# Shaping an antibody interface on a P-II nitrogen regulator

The starting design was an antibody Fv modelled against a P-II family nitrogen regulator from Clostridia. Everything said here about binding came from scoring predicted complexes, so neither structures nor outcomes were measured.

Target sequence: MQVFVFVLNRTEYLEPLMQQFSDHGLKGATVLDSRGMARILVNADDMPMFSGLRALLEPERKSSKTIFCVMEDEQVRIARDIVNHVTGGLDHPDSGIMFAMPVTFVEGLVKRS

Starting design: VH: QVQLQESGPGLVKPSETLSLTCTVSGFSISGAHWHWVRQAPGKGLEWLGVIYNNGSTKYNTPFTSRLTISVDTSKNQFSLKLSSVTAADTAVYYCARSYLIAFDHWGQGTLVTVSS VL: EIVLTQSPDFQSVTPKEKVTITCRASQSVGTLLHWYQQKPDQSPKLLIKHGDTLESGIPSRFSGSGSGTDFTLTINSLEAEDAATYYCQQTLVTPSTFGQGTKLEIK

Here is the predicted structure of the unmutated complex.
């Protein structure tokens, strides 16, 4: 078992991503609101030196979604393929980051497989 | 051990509805995704559609107006109905399970002939 | 939809030879490509899942490789029982699609 984590910066992909996870049998994803350090630091540095008009017009740009899901090792590969398909790949600026970690124990999973 | 078995009439008249049932044993039908695939004589495999464990369905584009896939959890079965059939619908019909995406279990197939 | 093109369509091979079958996708399928064997009058049988993972119970002479658009099924030492039609399938994009098949015959 692993925990799959994806920090999604372009949040317009969230609904397509969740639909694709569901279609491919990936269940129980949790979505958190989040902000990355670079986005926090850009606001701190840029607002005193530039017009505040841009900050007022695009406040939603500053938020990210962090998605995590406990899954079987084989499912991590499926999740990676889905993320790359939906987003077009993570090698674009501000796309986000994904990774997985081993889980030493799991409780509370619904047995539906 | 998981087993799938197709059943239904082997002969269907043109313009009628082809109706098949897949009986699943050794596994709860609510635990996976269930597919129909067909193969015309001497031809390749054609994916028809899926019913997901949440009851939603997706159908291959040519069949969206004619195909219905449904599940009966109390009988551990899922079914296919294909309306308005023609001779072009003559094929061996397979049911299959997807678990972790690949189709790891298939029924033995049933030939359905569309003929007057 | 994603078109899968297999090569060759047909091959007559001698036992113990190495056989290579290719599958090319019209757009990337990541690693969600699978290989099936179908013997006459039988249902398809899963051989390789996710491009390279051997299904339990399948002889180790079968192997798969590739990602993205180009995939290969290899039979390292052909046995007589391997005479069959082989299909690739992608499951990343709905509708799921199959290649046209590759028929292997024994000389």
């Amino acid at each position: 078992m692993q925990v799959f984590v994806f920090v999604l910066n372009r949040t317009e992909y969230l609904e397509p991503l969740m639909q694709q996870f569901s279609d491919h049998g990936l269940k129980g994803a949790t979505v958190l609101d989040s902000r990355g350090m670079a986005r926090i630091l850009v606001n701190a540095d840029d607002m005193p030196m530039f017009s505040g008009l841009r900050a007022l017009l695009e406040p939603e740009r500053k938020s990210s979604k962090t998605i995590f899901c406990v899954m079987e090792d084989e499912q991590v590969r499926i999740a990676r393929d889905i993320v790359n398909h939906v987003t077009g790949g993570l090698d674009h600026p501000d796309s986000g980051i994904m990774f997985a970690m081993p889980v030493t124990f799991v409780e509370g999973l619904v047995k539906r497989s | 051990q998981v087993q799938l078995q197709e059943s239904g009439p082997g002969l269907v008249k043109p313009s009628e509805t082809l109706s098949l049932t897949c009986t699943v044993s050794g596994f709860s039908i609510s635990g996976a995704h269930w597919h129909w695939v067909r193969q015309a004589p001497g031809k390749g495999l054609e994916w028809l559609g899926v019913i997901y464990n949440n009851g939603s369905t997706k159908y291959n584009t040519p069949f969206t107006s004619r195909l219905t896939i449904s599940v009966d959890t109390s009988k551990n079965q899922f079914s296919l109905k294909l309306s308005s059939v023609t001779a072009a619908d003559t094929a061996v019909y397979y049911c299959a399970r997807s678990y972790l995406i690949a189709f790891d279990h298939w029924g033995q197939g049933t030939l359905v002939t569309v003929s007057s | 939809e994603i078109v899968l093109t297999q090569s060759p369509d047909f091959q007559s091979v001698t036992p113990k030879e190495k056989v290579t079958i290719t599958c090319r996708a019209s757009q990337s399928v990541g690693t969600l490509l699978h290989w099936y064997q179908q013997k006459p009058d039988q249902s398809p049988k899963l051989l390789i899942k996710h491009g390279d993972t051997l299904e339990s119970g399948i002889p180790s002479r079968f192997s798969g490789s590739g990602s993205g658009t180009d995939f290969t099924l290899t039979i390292n030492s052909l046995e007589a029982e391997d005479a069959a039609t082989y299909y690739c399938q992608q499951t990343l994009v709905t509708p799921s699609t199959f290649g046209q098949g590759t028929k292997l015959e024994i000389k």

Residues are numbered sequentially along each chain, not by an antibody scheme. Binder residues are marked VH or VL, and unmarked residues belong to the target.

The Fv straddled two helical stretches of the target. On the first, VH Y52 lay against D23, VH K58 formed a salt bridge with D23, and the backbones of VL T91 and VL L92 hydrogen-bonded to H24. On the second, VH L100 rested on E74 and Q75, VL K49 paired with E74, VL D52 paired with R77, and VL T31 and VL L32 met D81. VH I101 spanned both stretches, touching H24 and I78.

## 1. VH H33Y

VH H33, in CDR-H1, only grazed the target from S22 to G25. Replacing it with tyrosine brought a large predicted gain, and this mutant became the running best.

VH Y33 hydrogen-bonded to the backbone of S22 and lay against D23, G25 and K27, although VL L92 lost contact with I82. The longer aromatic side chain probably closed a gap where the target's helix gave way to a loop.

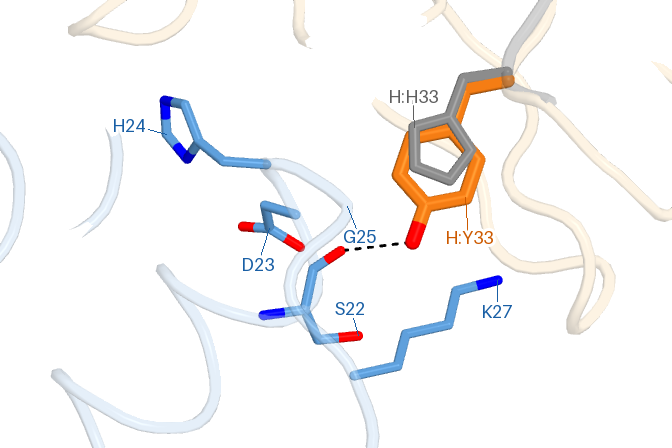
VH H33Y beside target S22 to G25 and K27, with the old side chain gray, the new one orange and target residues blue. Each close-up shows one of several predicted models, with close polar atoms joined by dashes; some don't hold up in repeat predictions, and the text doesn't count them.

## 2. VH Y33N + VH K58D

Asparagine replaced the tyrosine bonded to S22, and aspartate replaced the lysine paired with D23. Predicted affinity was far lower.

The mutant could not be placed reliably on the target. Asparagine probably lacked the ring's reach, and aspartate would be expected to repel D23, but the two effects could not be separated.

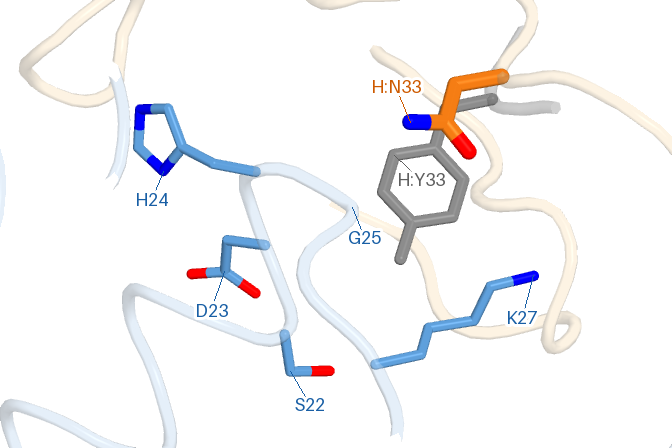
VH Y33N with target S22 to G25 and K27.

## 3. VH Y52F + VH I101M

VH Y52, against D23, lost its hydroxyl, while VH I101, touching H24 and I78, became methionine. The pair ranked better, and both mutations were carried forward.

VH F52 still covered D23. VH M101 kept the H24 contact, and VH L100 now reached I78. VL L32 left D81, and VL K49 lost its salt bridge to E74. Flexible, unbranched methionine may have let CDR-H3 settle more comfortably, though neither mutation was tested alone.

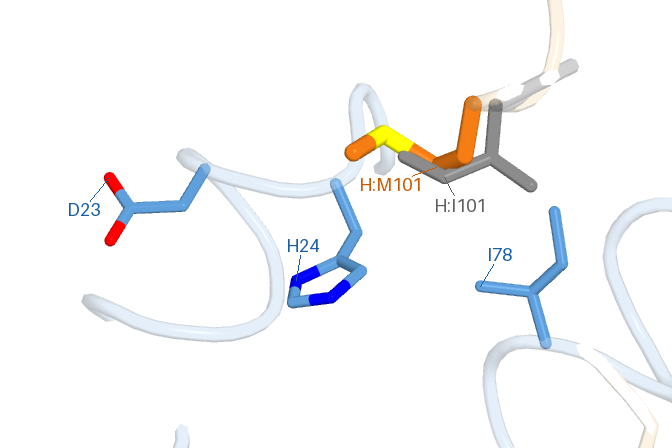
VH I101M with target D23, H24 and I78.

## 4. VH M101S + VL K49N

VH M101 leaned on H24, whereas the framework residue VL K49 no longer had a steady partner. Changing them to serine and asparagine was predicted to impair binding.

VH S101 scarcely reached H24 and VL N49 made no lasting contact, although VL L32 returned to D81. Reduced packing on the histidine ring seemed the likelier cause.

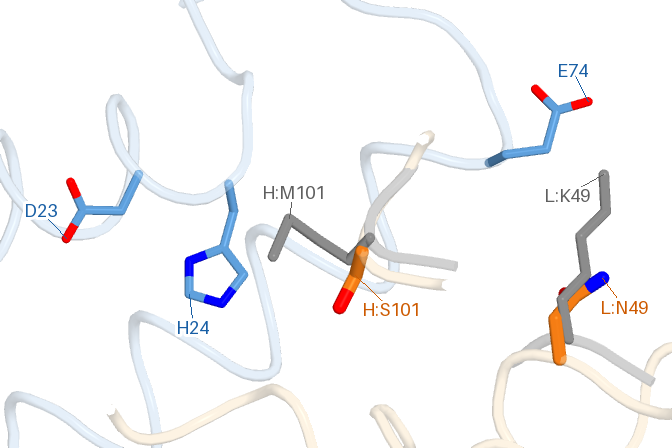
VH M101S + VL K49N with target D23, H24 and E74.

## 5. VL D52S

VL D52, in CDR-L2, formed a salt bridge with R77. With serine in its place, the design ranked far worse.

No dependable binding arrangement emerged. As a lone mutation, this tied the predicted loss to one position: a short, neutral hydroxyl presumably could not stand in for a carboxylate opposite arginine.

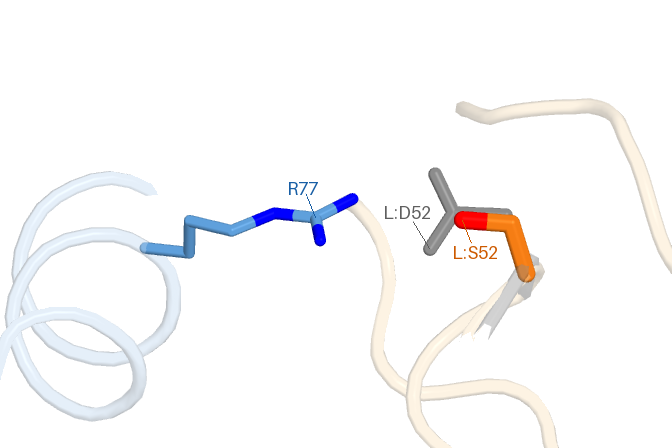
VL D52S, overlaid on the earlier pose, with target R77.

## 6. VH I29V + VL T31S

Each side chain lost one carbon. VH I29 had no regular target contact, while VL T31 touched R77 and hydrogen-bonded to D81 through backbone and side chain. Predicted affinity was essentially unchanged, and the running best was retained.

VH V29 stayed out of the interface. VL S31 gave up the R77 contact but kept the bonds to D81, suggesting that threonine's methyl group contributed little.

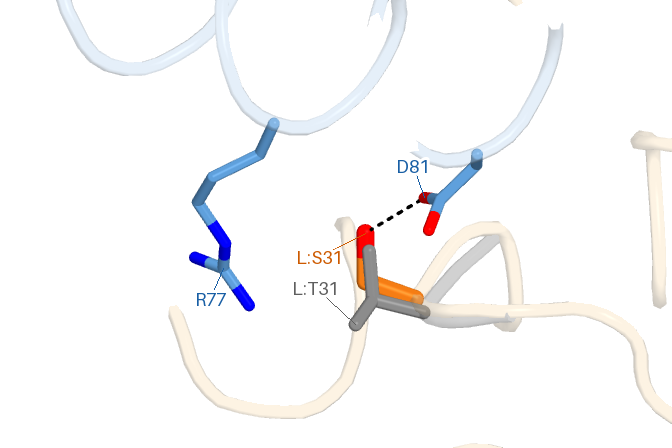
VL T31S with target R77 and D81.

## 7. VH K58R + VL L32N

Arginine replaced the lysine paired with D23, and asparagine replaced the CDR-L1 leucine resting on I78. The result was a large predicted loss.

The modelled complex was too uncertain to show contacts. Arginine preserved the charge, so suspicion fell more on the polar amide facing hydrophobic I78, although arginine's bulk could also have mattered.

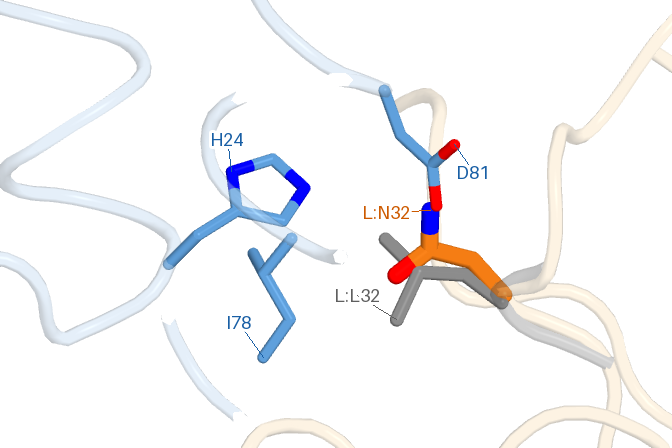
VL L32N, overlaid on the earlier pose, with target H24, I78 and D81.

## 8. VH L100A + VL T91L

VH L100 lay across E74, Q75 and I78, and VL T91 bonded to H24 through its backbone. Shrinking the first and enlarging the second was expected to hurt binding severely.

The Fv found no convincing position. Alanine probably left a hollow against the helix, while the new leucine may have crowded CDR-L3.

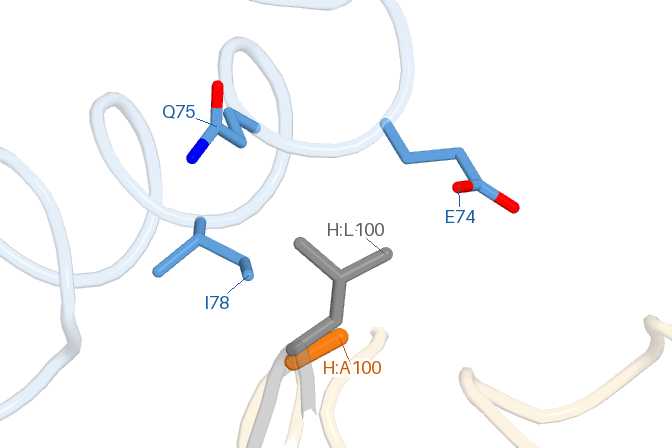
VH L100A, overlaid on the earlier pose, with target E74, Q75 and I78.

## 9. VH Y33H + VL T31N

VH Y33, contacting S22, G25 and K27, reverted to histidine, and VL T31, contacting R77 and D81, became asparagine. This mutant ranked far worse than the running best.

Its placement was unreliable. Undoing the first mutant's large predicted gain could have been enough, leaving the effect of VL N31 unknown.

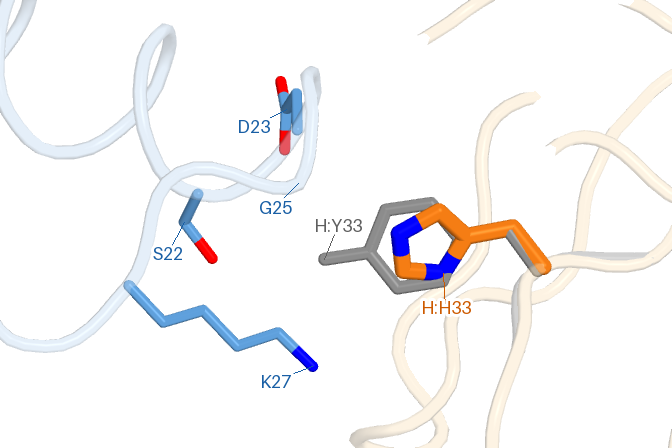
VH Y33H, overlaid on the earlier pose, with target S22, D23, G25 and K27.

## 10. VH N53D + VH S56R

In CDR-H2, VH N53 hydrogen-bonded to K27, and VH S56 had no consistent partner. Giving both a charge was predicted to improve binding, and the mutant became the running best.

VH D53 formed a salt bridge with K27, and VH R56 joined VH K58 in pairing with D23. Elsewhere, VH L100 gained contact with G25, and VL H50 with I78. Matching each target charge with its opposite probably explained the result, though each mutation's share remained open.

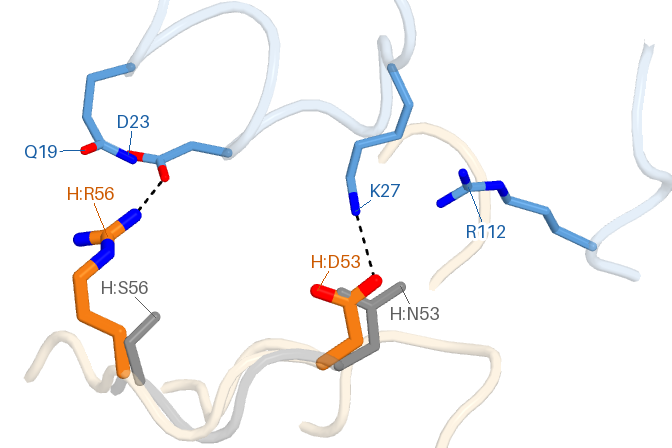
VH N53D + VH S56R with target Q19, D23, K27 and R112.

## 11. VH R56Y + VL T91Y

Tyrosines replaced VH R56, paired with D23, and VL T91, whose backbone bonded to H24. Predicted affinity was lower.

VL Y91 kept the backbone bond, but VH Y56 made no stable contact. VH Y33 also lost its contacts with D23 and K27, and VH L100 left G25. Removing the charge pair may have loosened this whole patch.

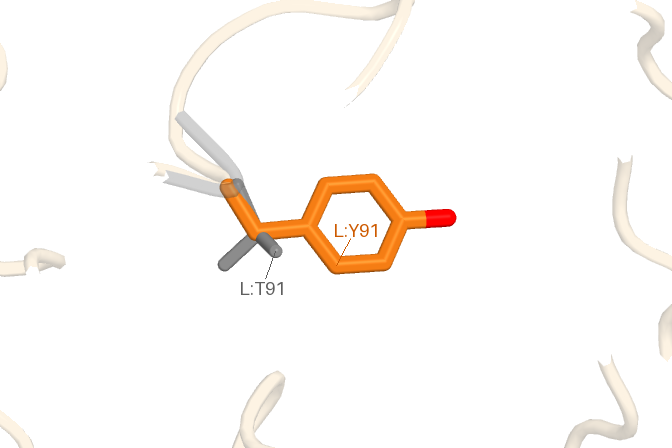
VL T91Y, with no target residue near enough to draw.

## 12. VH D53G

Glycine removed the side chain that formed the salt bridge with K27. A predicted loss followed.

VH G53 did not engage the target, and contacts of VH Y33 with K27, VH L100 with G25 and VL H50 with I78 disappeared. The aspartate probably helped position K27, though glycine may also have made the loop floppier.

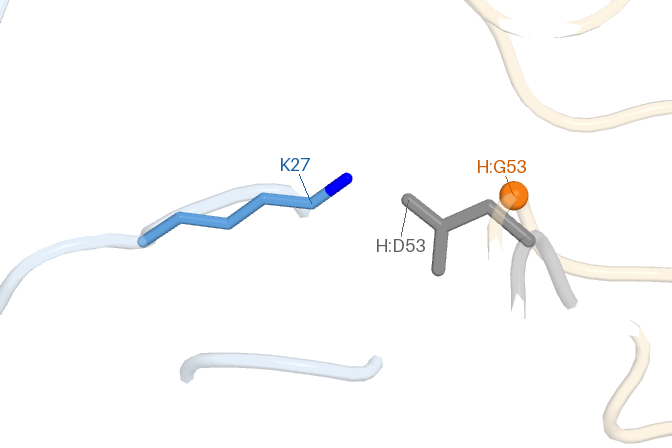
VH D53G with target K27.

## 13. VH Y99R + VH M101F

In CDR-H3, VH Y99 only brushed E74, while VH M101 sat against H24. The mutant carrying arginine and phenylalanine ranked worse.

VH R99 found no steady partner. VH F101 touched both H24 and I78, and VL H50 regained E74, while VH L100 lost G25. These contacts did not readily explain the outcome.

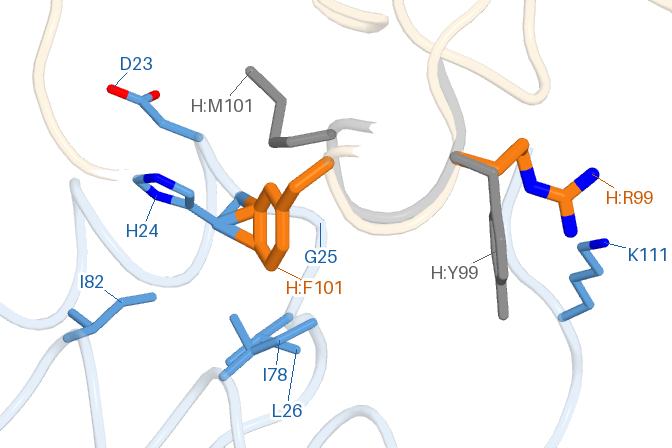
VH Y99R + VH M101F with target residues including H24, G25, I78 and I82.

## 14. VH Y33I + VH M101Q

Isoleucine replaced VH Y33, which by now hydrogen-bonded to S22 and K27 and covered D23 and G25. Glutamine replaced VH M101, against H24. Together they were expected to hurt binding.

VH I33 had no persistent contact. VH Q101 stayed on H24 and added a hydrogen bond to its backbone, and other contacts were both gained and lost. The new bonds apparently could not make up for the missing tyrosine.

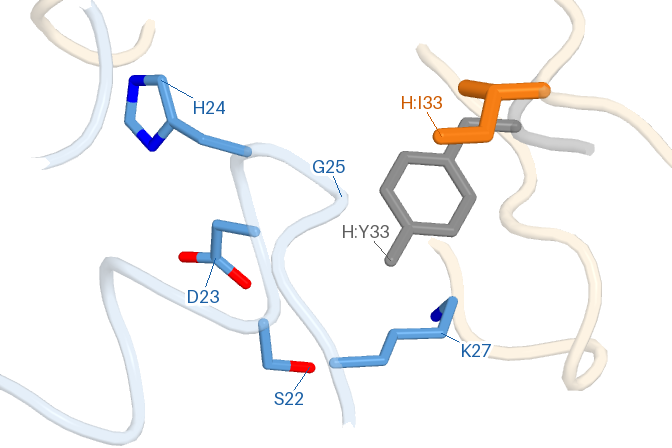
VH Y33I with target S22 to G25 and K27.

## 15. VH R56L + VL D52Q

Neutral side chains replaced VH R56 and VL D52, the salt-bridge partners of D23 and R77 respectively. Predicted affinity was much lower.

Neither new residue held the target, the Fv shifted, and the backbone of VL H50 lost its bond to R77. Charge pairs on separate helices probably helped fix the binder's orientation. As with serine earlier, polarity alone seemed insufficient opposite R77.

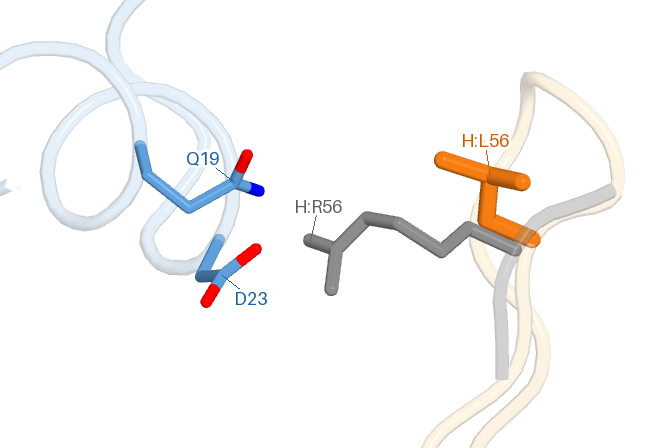
VH R56L with target Q19 and D23.

## 16. VL L32N + VL T91Q

Amide side chains replaced VL L32, on I78, and VL T91, backbone-bonded to H24. The combination was predicted to impair binding greatly.

No trustworthy complex was obtained. VL L32N had now appeared in two large predicted losses with different partners, strengthening, without proving, the case for a nonpolar neighbor to I78.

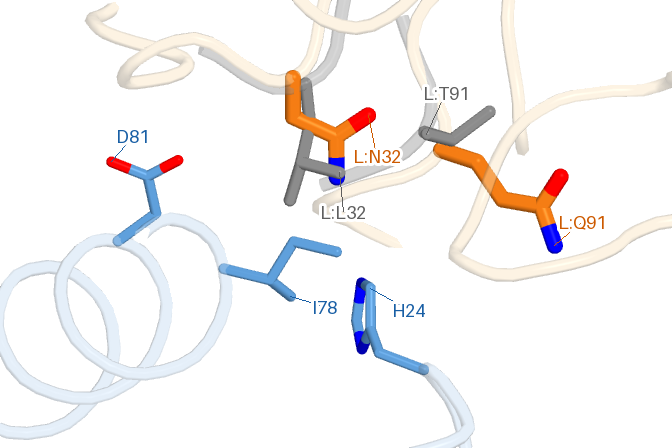
VL L32N + VL T91Q, overlaid on the earlier pose, with target H24, I78 and D81.

## 17. VH R56Y + VH K58T

VH R56 and VH K58 both paired with D23. Exchanging them for tyrosine and threonine produced a large predicted loss.

Neither replacement kept a steady contact, and VH Y33 again lost D23 and K27. Mutant 11, which shared VH R56Y but kept the lysine, had suffered less. That suggested a cumulative cost of stripping positive charge from around D23, although the mutants also differed at VL 91.

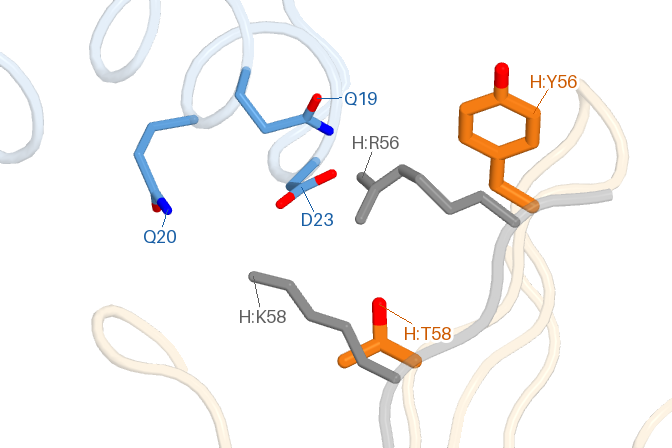
VH R56Y + VH K58T with target Q19, Q20 and D23.

## 18. VL L32D + VL H50D

VL L32 and VL H50 both touched I78, and the latter's backbone bonded to R77. With aspartate at both positions, the design ranked far worse.

Its binding geometry was left unresolved. The carboxylates were probably costly to bury against I78 and may have been repelled by E74 and D81.

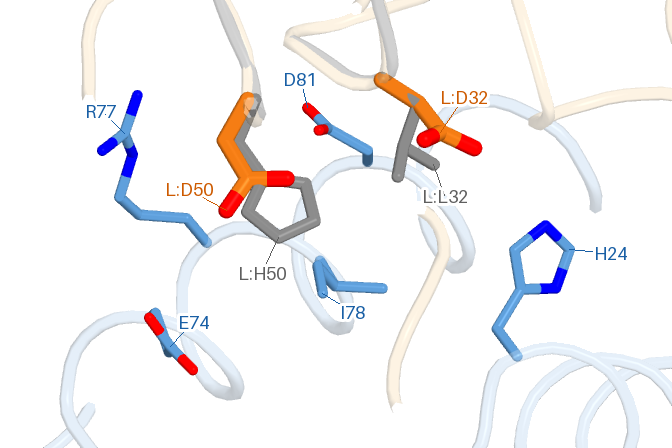
VL L32D + VL H50D, overlaid on the earlier pose, with target H24, E74, R77, I78 and D81.

## The overall best and its lessons

Mutant 10 was the overall best and ranked far better than the start. It carried VH H33Y + VH Y52F + VH N53D + VH S56R + VH I101M, with VL unchanged.

Final design: VH: QVQLQESGPGLVKPSETLSLTCTVSGFSISGAYWHWVRQAPGKGLEWLGVIFDNGRTKYNTPFTSRLTISVDTSKNQFSLKLSSVTAADTAVYYCARSYLMAFDHWGQGTLVTVSS VL: EIVLTQSPDFQSVTPKEKVTITCRASQSVGTLLHWYQQKPDQSPKLLIKHGDTLESGIPSRFSGSGSGTDFTLTINSLEAEDAATYYCQQTLVTPSTFGQGTKLEIK

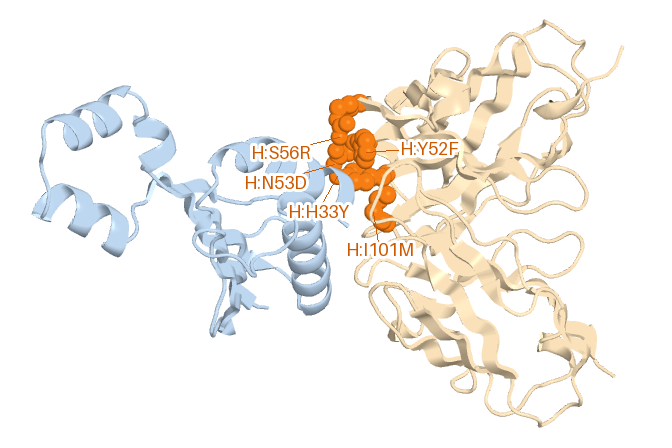
The final complex, with the target pale blue, the binder pale orange and side chains that differ from the start as orange spheres.

The predictions favored tyrosine at VH 33, reaching across S22 to K27, and opposite charges facing the target's: aspartate at VL 52 for R77, aspartate at VH 53 for K27, and basic residues at VH 56 and VH 58 for D23. Single mutations supported the tyrosine and the aspartates, while the other preferences rested on paired changes.

Around H24 and I78, the predictions favored nonpolar packing from methionine at VH 101 and leucine at VH 100 and VL 32. A small hydroxyl side chain at VL 31, threonine or serine, suited D81. They argued against shortening the packing residues, placing polar or acidic groups against I78, and neutralizing or reversing the charges that faced D23, K27 and R77.